How can a binder cover exposed hydrophobic side chains while satisfying the acidic and polar groups around them? That is the problem posed by this site on a carrier domain-containing protein from Streptomyces.

Target sequence: MTDHHTAPPEPTAPGRVRAVVTEEWSGALGLPRSPQLRGDEDFFEIGGNSMQAIVMLDRIGARLAVEPSVEALYLDGTLDALVEHCEDVVREEHRAGHVTGGRDTGPR

Starting nanobody: QLQLVESGGGLVQAGGSMRLSCAASGSTFNDAIGWHRQAPGKQRELVAAIVLDYSFYDDSVKGRFTISRDNTKNTVYLQMNSLKVEDTAVYYCARKRIGGGGKFYWGQGTQVTVSS

Computed backbone of the complex, before any changes:
């Protein structure tokens, strides 16, 4: 019985978040996927508009099962910032969704 | 070349209301547009912004300020109610535009002064 299979479930790997965000970013902007994407340029600077931004965030959210923040993108719309934001949101959703069962036997 | 013109600022007593307007010389529908403010001696800070149908606010103004957009006039509004002396600042309209160099494009600002 019992042990609840012991380890917590594997969270979404950090490399997967970046891959998903990068794919949707490139798709929204009509860019070929490239390892040379600049992480420090803003979505709106390089040709993105608000409709593309919203569709991108919806697609990222669906793939990662979270709701990325429109405000975060407005304040810092770089690819690197969006990835970091999505990593934070995924981490928060994983923590909020599952910790109670494992926690009741966890050490302190 | 003129992208943003703010208007509507002025002097108002605490508890009063004021509506700021930001008129753009082209469609704002696809842009991210917001209001920022700078009080004397402080850094410019976000007040409210609208991206498509999503709007968001700094915590200090939630429930008192409302951002809205009229696409037929290419104008974004900030309705400010229950004004406080702390809301005194120059209010700047800002947009992030396609191909614009990566920064907010700013209007020239409009002064809002709230007296007690």
């Amino acid at each position: 019985m019992t042990d609840h299979h012991t380890a917590p479930p594997e969270p979404t790997a950090p490399g997967r978040v970046r891959a998903v965000v990068t794919e949707e970013w490139s798709g929204a902007l009509g860019l070929p996927r490239s390892p040379q994407l600049r992480g420090d340029e803003d979505f709106f600077e390089i040709g993105g508009n608000s409709m593309q931004a919203i569709v991108m965030l919806d697609r990222i959210g669906a793939r990662l099962a979270v709701e990325p923040s429109v405000e975060a993108l407005y304040l810092d719309g770089t690819l690197d910032a969006l990835v970091e934001h999505c990593e934070d949101v995924v981490r928060e959703e994983h923590r909020a969704g599952h910790v109670t069962g494992g926690r009741d036997t966890g050490p302190r | 070349q003129l992208q943003l013109v703010e208007s509507g600022g002025g002097l108002v007593q605490a508890g009063g209301s004021m509506r700021l307007s930001c008129a753009a010389s082209g469609s704002t529908f696809n842009d991210a547009i917001g209001w920022h403010r700078q009080a004397p001696g402080k850094q410019r800070e976000l007040v409210a912004a609208i991206v498509l149908d999503y709007s968001f606010y700094d915590d200090s103004v939630k429930g008192r300020f409302t951002i809205s957009r009229d696409n037929t006039k290419n104008t974004v509004y900030l309705q400010m109610n229950s004004l406080k002396v702390e809301d005194t600042a120059v209010y700047y309209c800002a947009r992030k535009r396609i191909g614009g160099g990566g920064k907010f494009y700013w209007g020239q600002g409009t002064q809002v002064t709230v007296s007690s």

All structures and binding outcomes here are computed predictions, not measurements. Numbering is sequential along each chain, and residues are the binder's unless marked as the target's. Each step modifies the template, the best design so far, and is compared with it.

What does F56Y/K96R do?

Result: Predicted binding is about the same, so the template stays. In CDR3, Arg96 keeps lysine's salt bridge to target Asp42 and adds packing against target Tyr74. In CDR2, Tyr56 loses phenylalanine's contacts with target Val70 and Tyr74. Gain and loss may cancel.

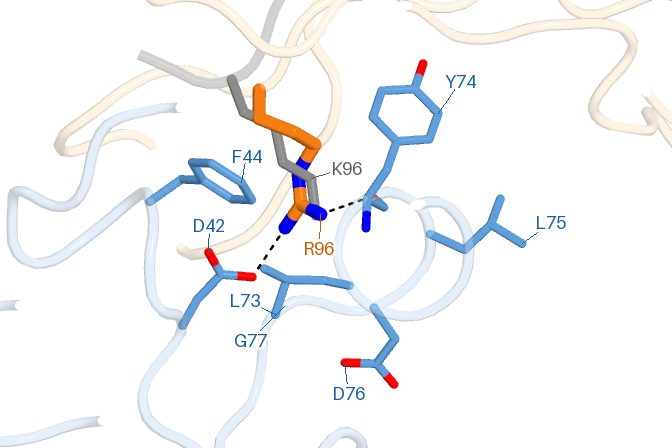
K96R near target Asp42 and Tyr74, with the old side chain gray, the new orange and target residues blue. Only one of the repeated predictions is pictured each time, with dashes for its possible hydrogen bonds; the discussion ignores those that don't recur across predictions.

How does D53W/K96R fare?

Result: The variant is predicted to bind far more tightly and becomes the template. Asp53 in CDR2 has no steady partner, whereas Trp53 lies against target Met51 and Ile54, plausibly burying hydrophobic surface. Arg96 keeps the salt bridge and hydrogen-bonds to the backbone of target Leu73 as well as Tyr74. Both substitutions may contribute.

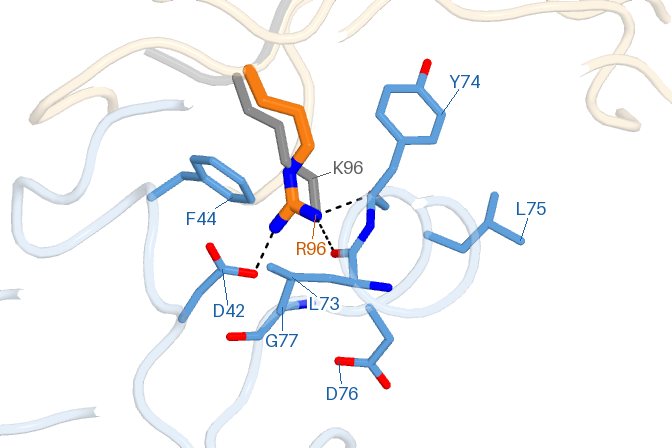
K96R near target Asp42, Leu73 and Tyr74.

What follows from A32I/F56Y?

Result: It is predicted to bind far more weakly, and cannot be placed reliably. In the template, CDR1's Ala32 and CDR2's Phe56 both touch target Tyr74. Since step 1 tolerates Tyr56, crowding by branched isoleucine is the likelier cause.

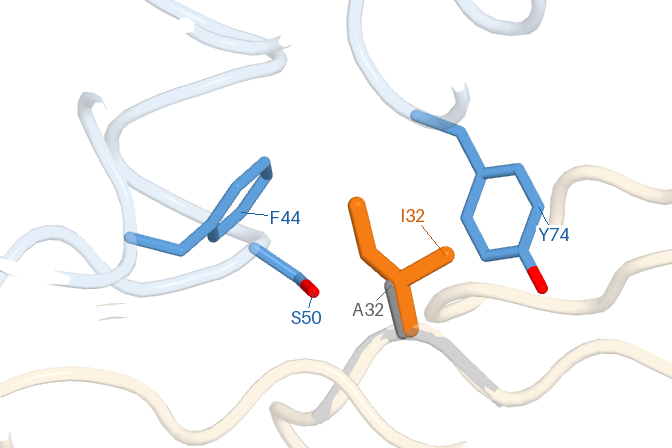
A32I overlaid on the template's pose, near target Phe44 and Tyr74.

What about G34W/I98K?

Result: Much weaker binding is predicted, with no dependable binding geometry. Gly34 grazes target Tyr74, so tryptophan may not fit. Lysine also puts a charge where Ile98 rests on target Gly47 and Asn49.

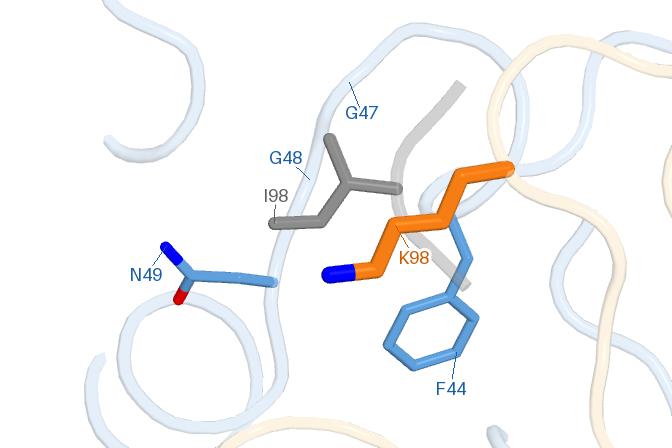
I98K near target Gly47 and Asn49.

How does A32I/R96Y/K103R compare?

Result: This variant is expected to bind far more weakly, and its placement is uncertain. Tyrosine cannot reproduce Arg96's salt bridge to target Asp42, and Ile32 may crowd target Tyr74. Arg103 conserves the charge that pairs Lys103 with target Asp76, making it less suspect.

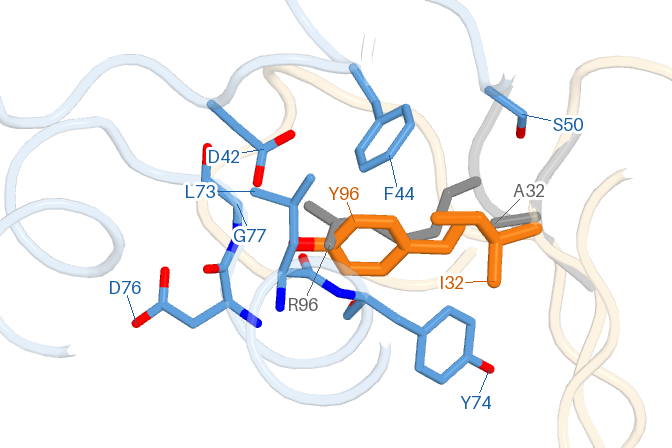
A32I/R96Y overlaid on the template's pose, near target Asp42, Phe44 and Tyr74.

What happens with L52A/Y54L?

Result: The design is predicted to bind more tightly, and becomes the template. In CDR2, position 52 loses target Ile54 and position 54 loses target Val70. Elsewhere, Val51 gains packing on target Tyr74, and Lys103 on target Asp76, while other contacts disappear. These exchanges do not clearly explain the improvement.

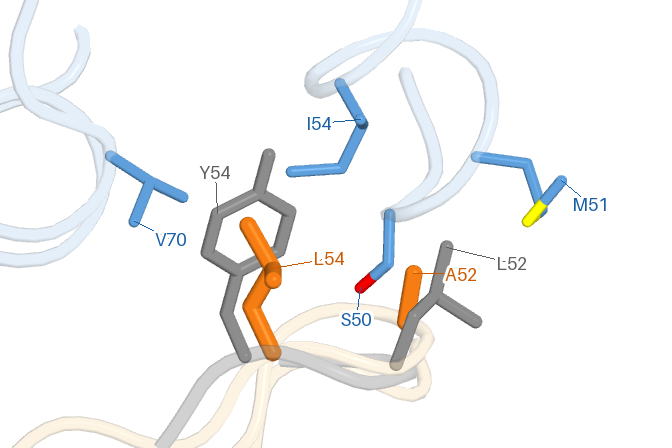
L52A/Y54L near target Met51, Ile54 and Val70.

What is the effect of R96M/F104I?

Result: Predicted binding weakens sharply, and no reliable complex emerges. Methionine lacks the charge and side-chain hydrogen-bond donors that Arg96 uses, while isoleucine removes the ring that Phe104 sets against target Tyr74.

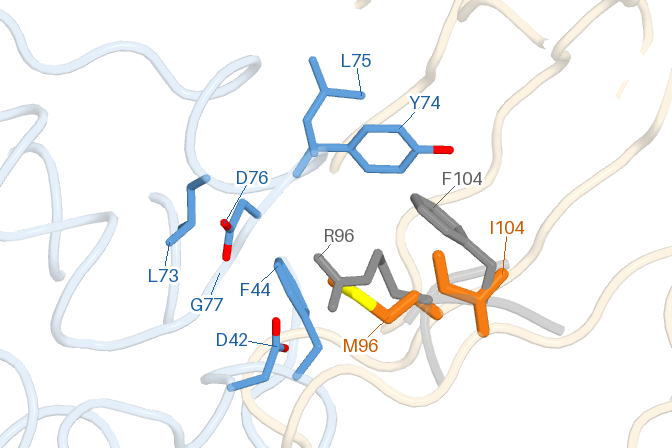
R96M/F104I overlaid on the template's pose, near target Asp42 and Tyr74.

And Y57F/A94S?

Result: The pair is predicted to bind far more weakly, without a trustworthy pose. Tyr57 only brushes target Glu71, as Ala94 does target Tyr74, so contacts do not explain so large a loss.

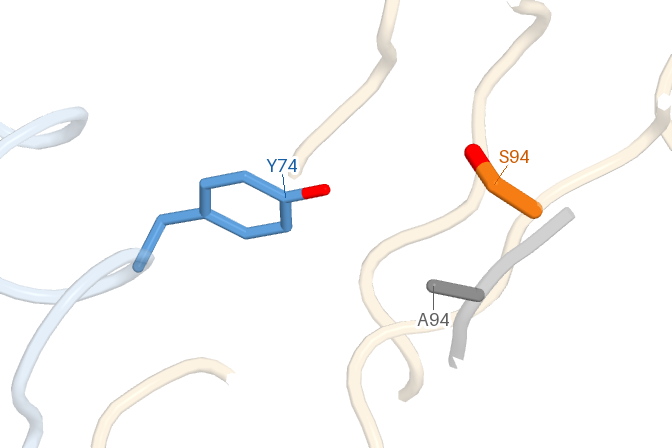
A94S near target Tyr74.

What does A49S/A52V change?

Result: Binding is predicted to be much weaker, and the arrangement is unresolved. Serine brings a hydroxyl to Ala49's nonpolar contact with target Tyr74. Valine replaces Ala52 beside target Ser50 and Met51; since the larger leucine fits there, any penalty probably reflects shape.

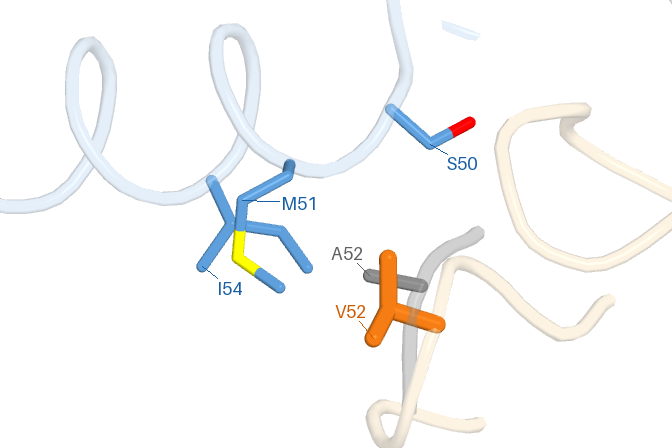
A52V near target Ser50, Met51 and Ile54.

How does D31E/A52L/L54Y perform?

Result: It is predicted to bind more tightly and is the new template. Leu52 regains target Ile54, and Tyr54 regains target Val70. In CDR1, Glu31 makes a backbone hydrogen bond to target Ser50, which Asp31 scarcely touches in the outgoing template, while Phe29 and Asn30 engage target Met51. Only D31E separates this design from that of step 2, suggesting that glutamate helps seat the loop.

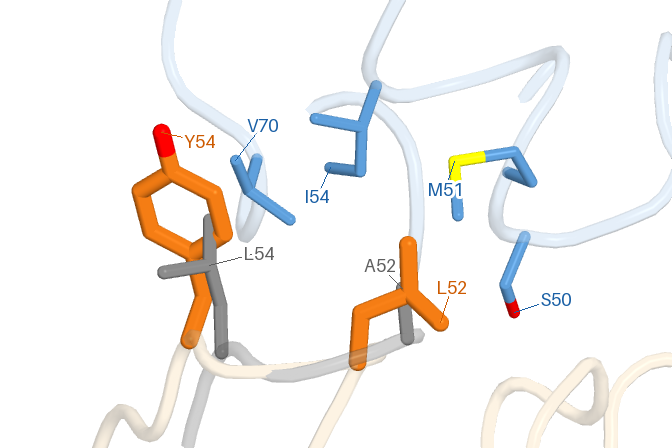
A52L/L54Y near target Met51, Ile54 and Val70.

What comes of R96H/R97I?

Result: The variant is predicted to bind far more weakly. His96 still meets target Phe44 and Tyr74 but, shorter and mostly neutral, loses the salt bridge to target Asp42. Ile97 lacks Arg97's backbone hydrogen bond with target Glu45. Aromatic packing alone seems insufficient here.

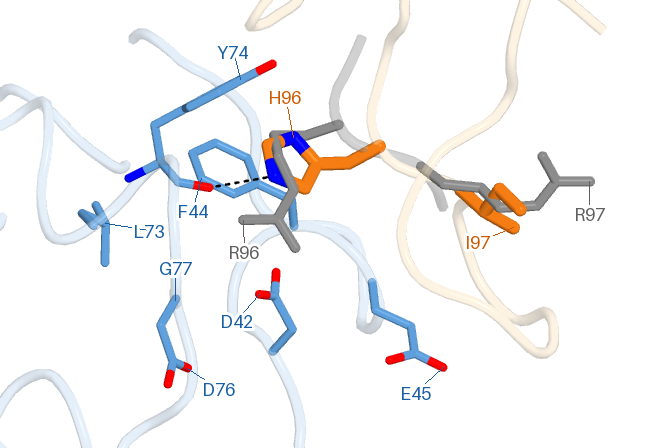
R96H/R97I near target Asp42, Glu45 and Tyr74.

Where does A32L/R97Q/G99S lead?

Result: Modelled binding is far weaker. Leu32 retains alanine's packing on target Phe44 and Tyr74 but loses its backbone hydrogen bond to target Ser50. Positions 97 and 99 lose their backbone bonds with target Glu45, suggesting that both CDR1 and CDR3 are displaced.

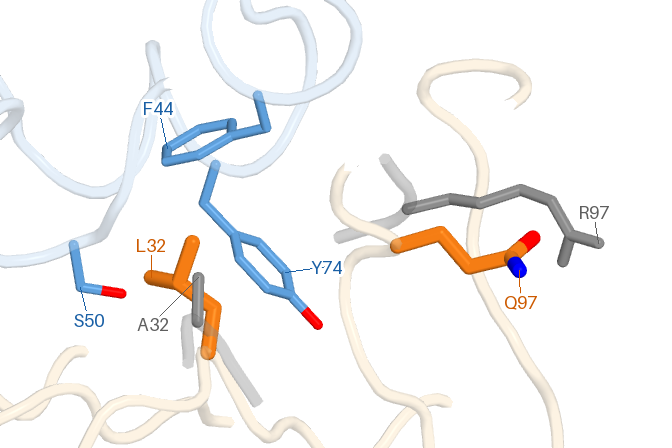
A32L/R97Q near target Phe44, Ser50 and Tyr74.

What about A32M/F56Y?

Result: This design is predicted to bind far more weakly. Met32 keeps the aromatic contacts, but backbone hydrogen bonds vanish between position 32 and target Ser50, and between Gly34 and target Tyr74. Tyr56 again loses target Val70 and Tyr74. Even flexible methionine may be too bulky.

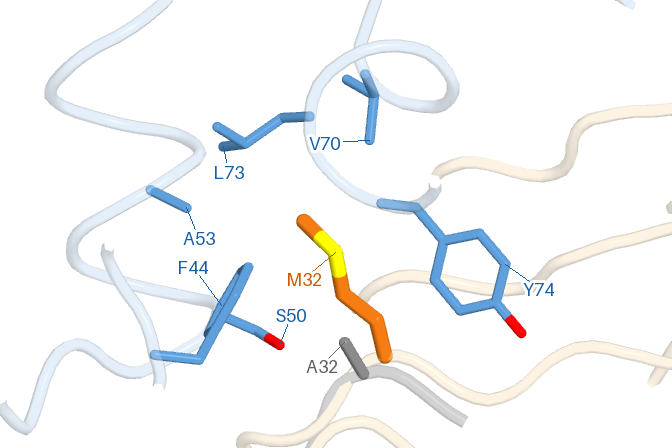
A32M near target Phe44, Ser50 and Tyr74.

How does Y54G/R96S/F104Y fare?

Result: Predicted binding weakens greatly, and the nanobody sits differently. Gly54 gives up target Ile54 and Val70, Ser96 trades the salt bridge for a hydrogen bond to target Asn49, and Tyr104 moves from target Tyr74 to target Asn49 and Met51. Removing large side chains from separate loops probably frees the binder to shift.

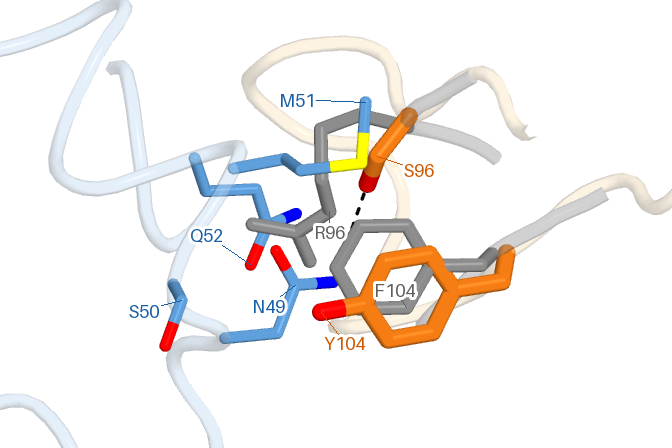
R96S/F104Y near target Asn49 and Met51, with the template overlaid on the variant's pose.

What does L52A/Y54L do on the current template?

Result: It is predicted to bind more weakly. Ala52 loses target Met51 and Ile54, Leu54 loses target Val70, and Glu31 no longer bonds to target Ser50. The same substitutions help in step 6, alongside Asp31, so their effect appears to depend on CDR1.

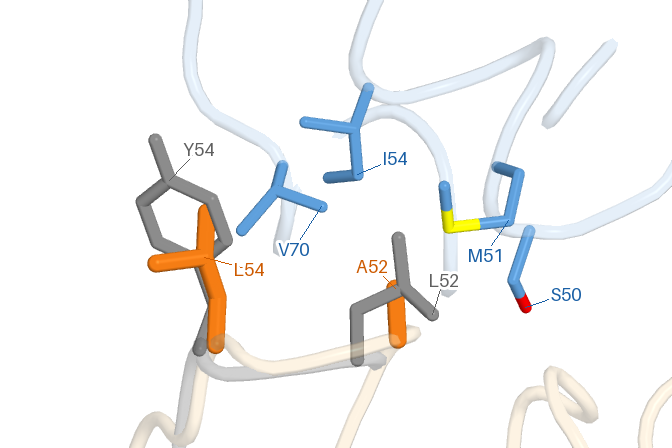
L52A/Y54L near target Met51, Ile54 and Val70.

What happens with E31K/L52N?

Result: Far weaker binding is expected. Lys31 reverses a charge and loses the backbone hydrogen bond to target Ser50. Asn52 loses leucine's contacts with target Met51 and Ile54, hydrophobic partners that probably suit an amide poorly.

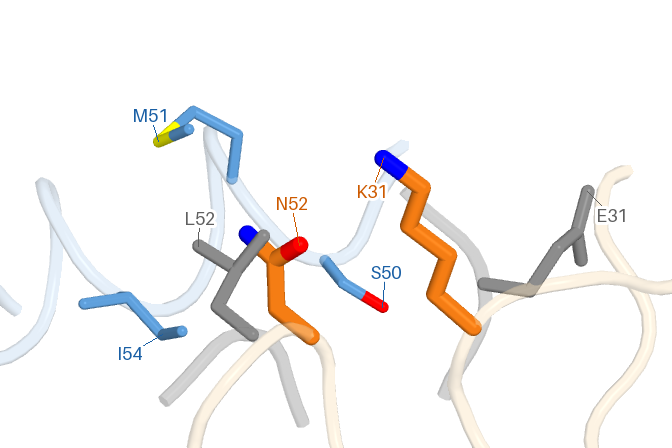
E31K/L52N near target Ser50, Met51 and Ile54.

And G102R/F104V?

Result: The variant is predicted to bind far more weakly. Arg102, like glycine, merely skims target Glu45. Val104 loses phenylalanine's packing on target Tyr74, and Phe56 also parts from that ring, suggesting that the aromatic contacts support each other.

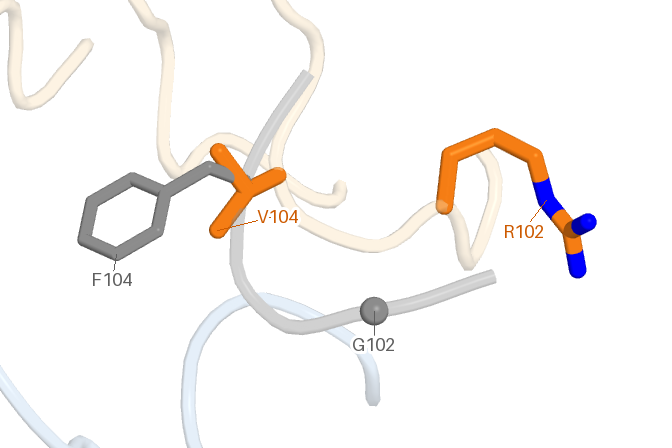
G102R/F104V, with the template overlaid on the variant's pose and no target residue near enough to draw.

What follows from Y54L/K103D?

Result: Computed binding is much weaker. Leu54 keeps target Ile54 but loses target Val70. Asp103 loses lysine's salt bridge to target Asp76 and may repel that acid. Since step 6 tolerates Leu54, the charge reversal is the stronger suspect.

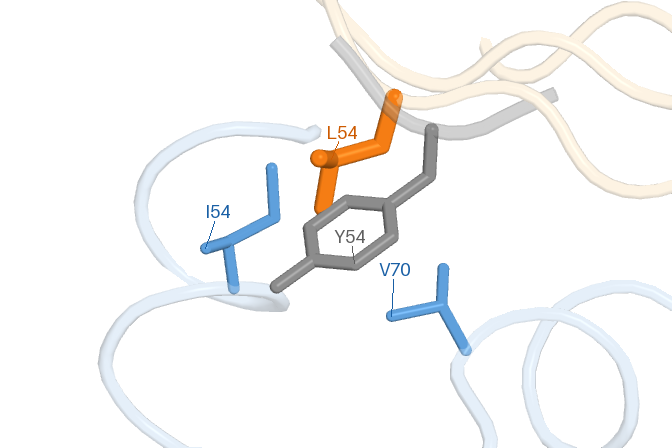
Y54L near target Ile54 and Val70.

How does N30Q/R97N compare?

Result: Predicted binding is essentially unchanged, and the template stays. Gln30 keeps asparagine's contacts with target Asn49 and Ser50 but loses the hydrogen bond to target Met51. Asn97 loses the backbone bond with target Glu45. Neither lost bond appears essential.

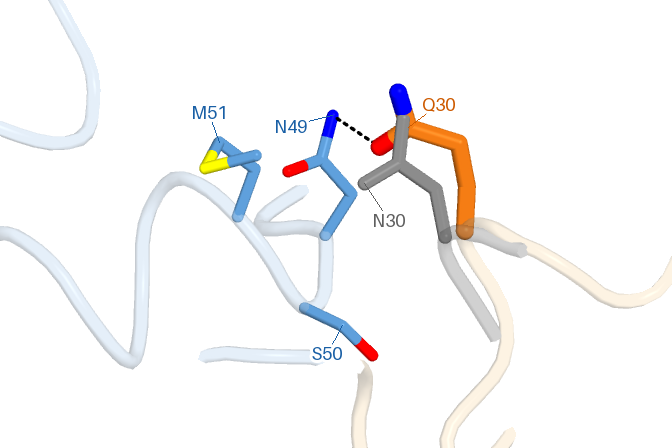
N30Q near target Asn49, Ser50 and Met51.

The best design overall comes from step 10. It carries D31E/D53W/K96R relative to the start and is predicted to bind far more tightly, with a confidently modelled interface.

Final sequence: QLQLVESGGGLVQAGGSMRLSCAASGSTFNEAIGWHRQAPGKQRELVAAIVLWYSFYDDSVKGRFTISRDNTKNTVYLQMNSLKVEDTAVYYCARRRIGGGGKFYWGQGTQVTVSS

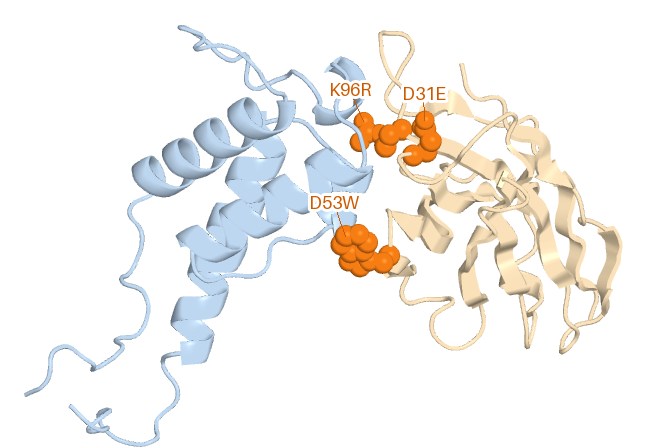
The final complex, with the target pale blue, the binder pale orange and D31E/D53W/K96R as orange spheres.

The predictions favor a binder that surrounds target Tyr74, using aromatic Phe56 and Phe104, small Ala32, Gly34 and Ala49, and framework residues His36 and Leu46. They favor positive charges facing the acids: Arg96 for target Asp42 and Lys103 for target Asp76. Hydrophobic Leu52, Trp53 and Tyr54 cover the patch formed by target Met51, Ile54 and Val70, while CDR1, carrying Glu31, holds target Ser50 through its backbone. Because the substitutions come in groups, individual blame is uncertain, but the predictions discourage bulk at 32 or 34, polar side chains at 49 or 52, loss of positive charge at 96 or 103, and removal of the ring at 104.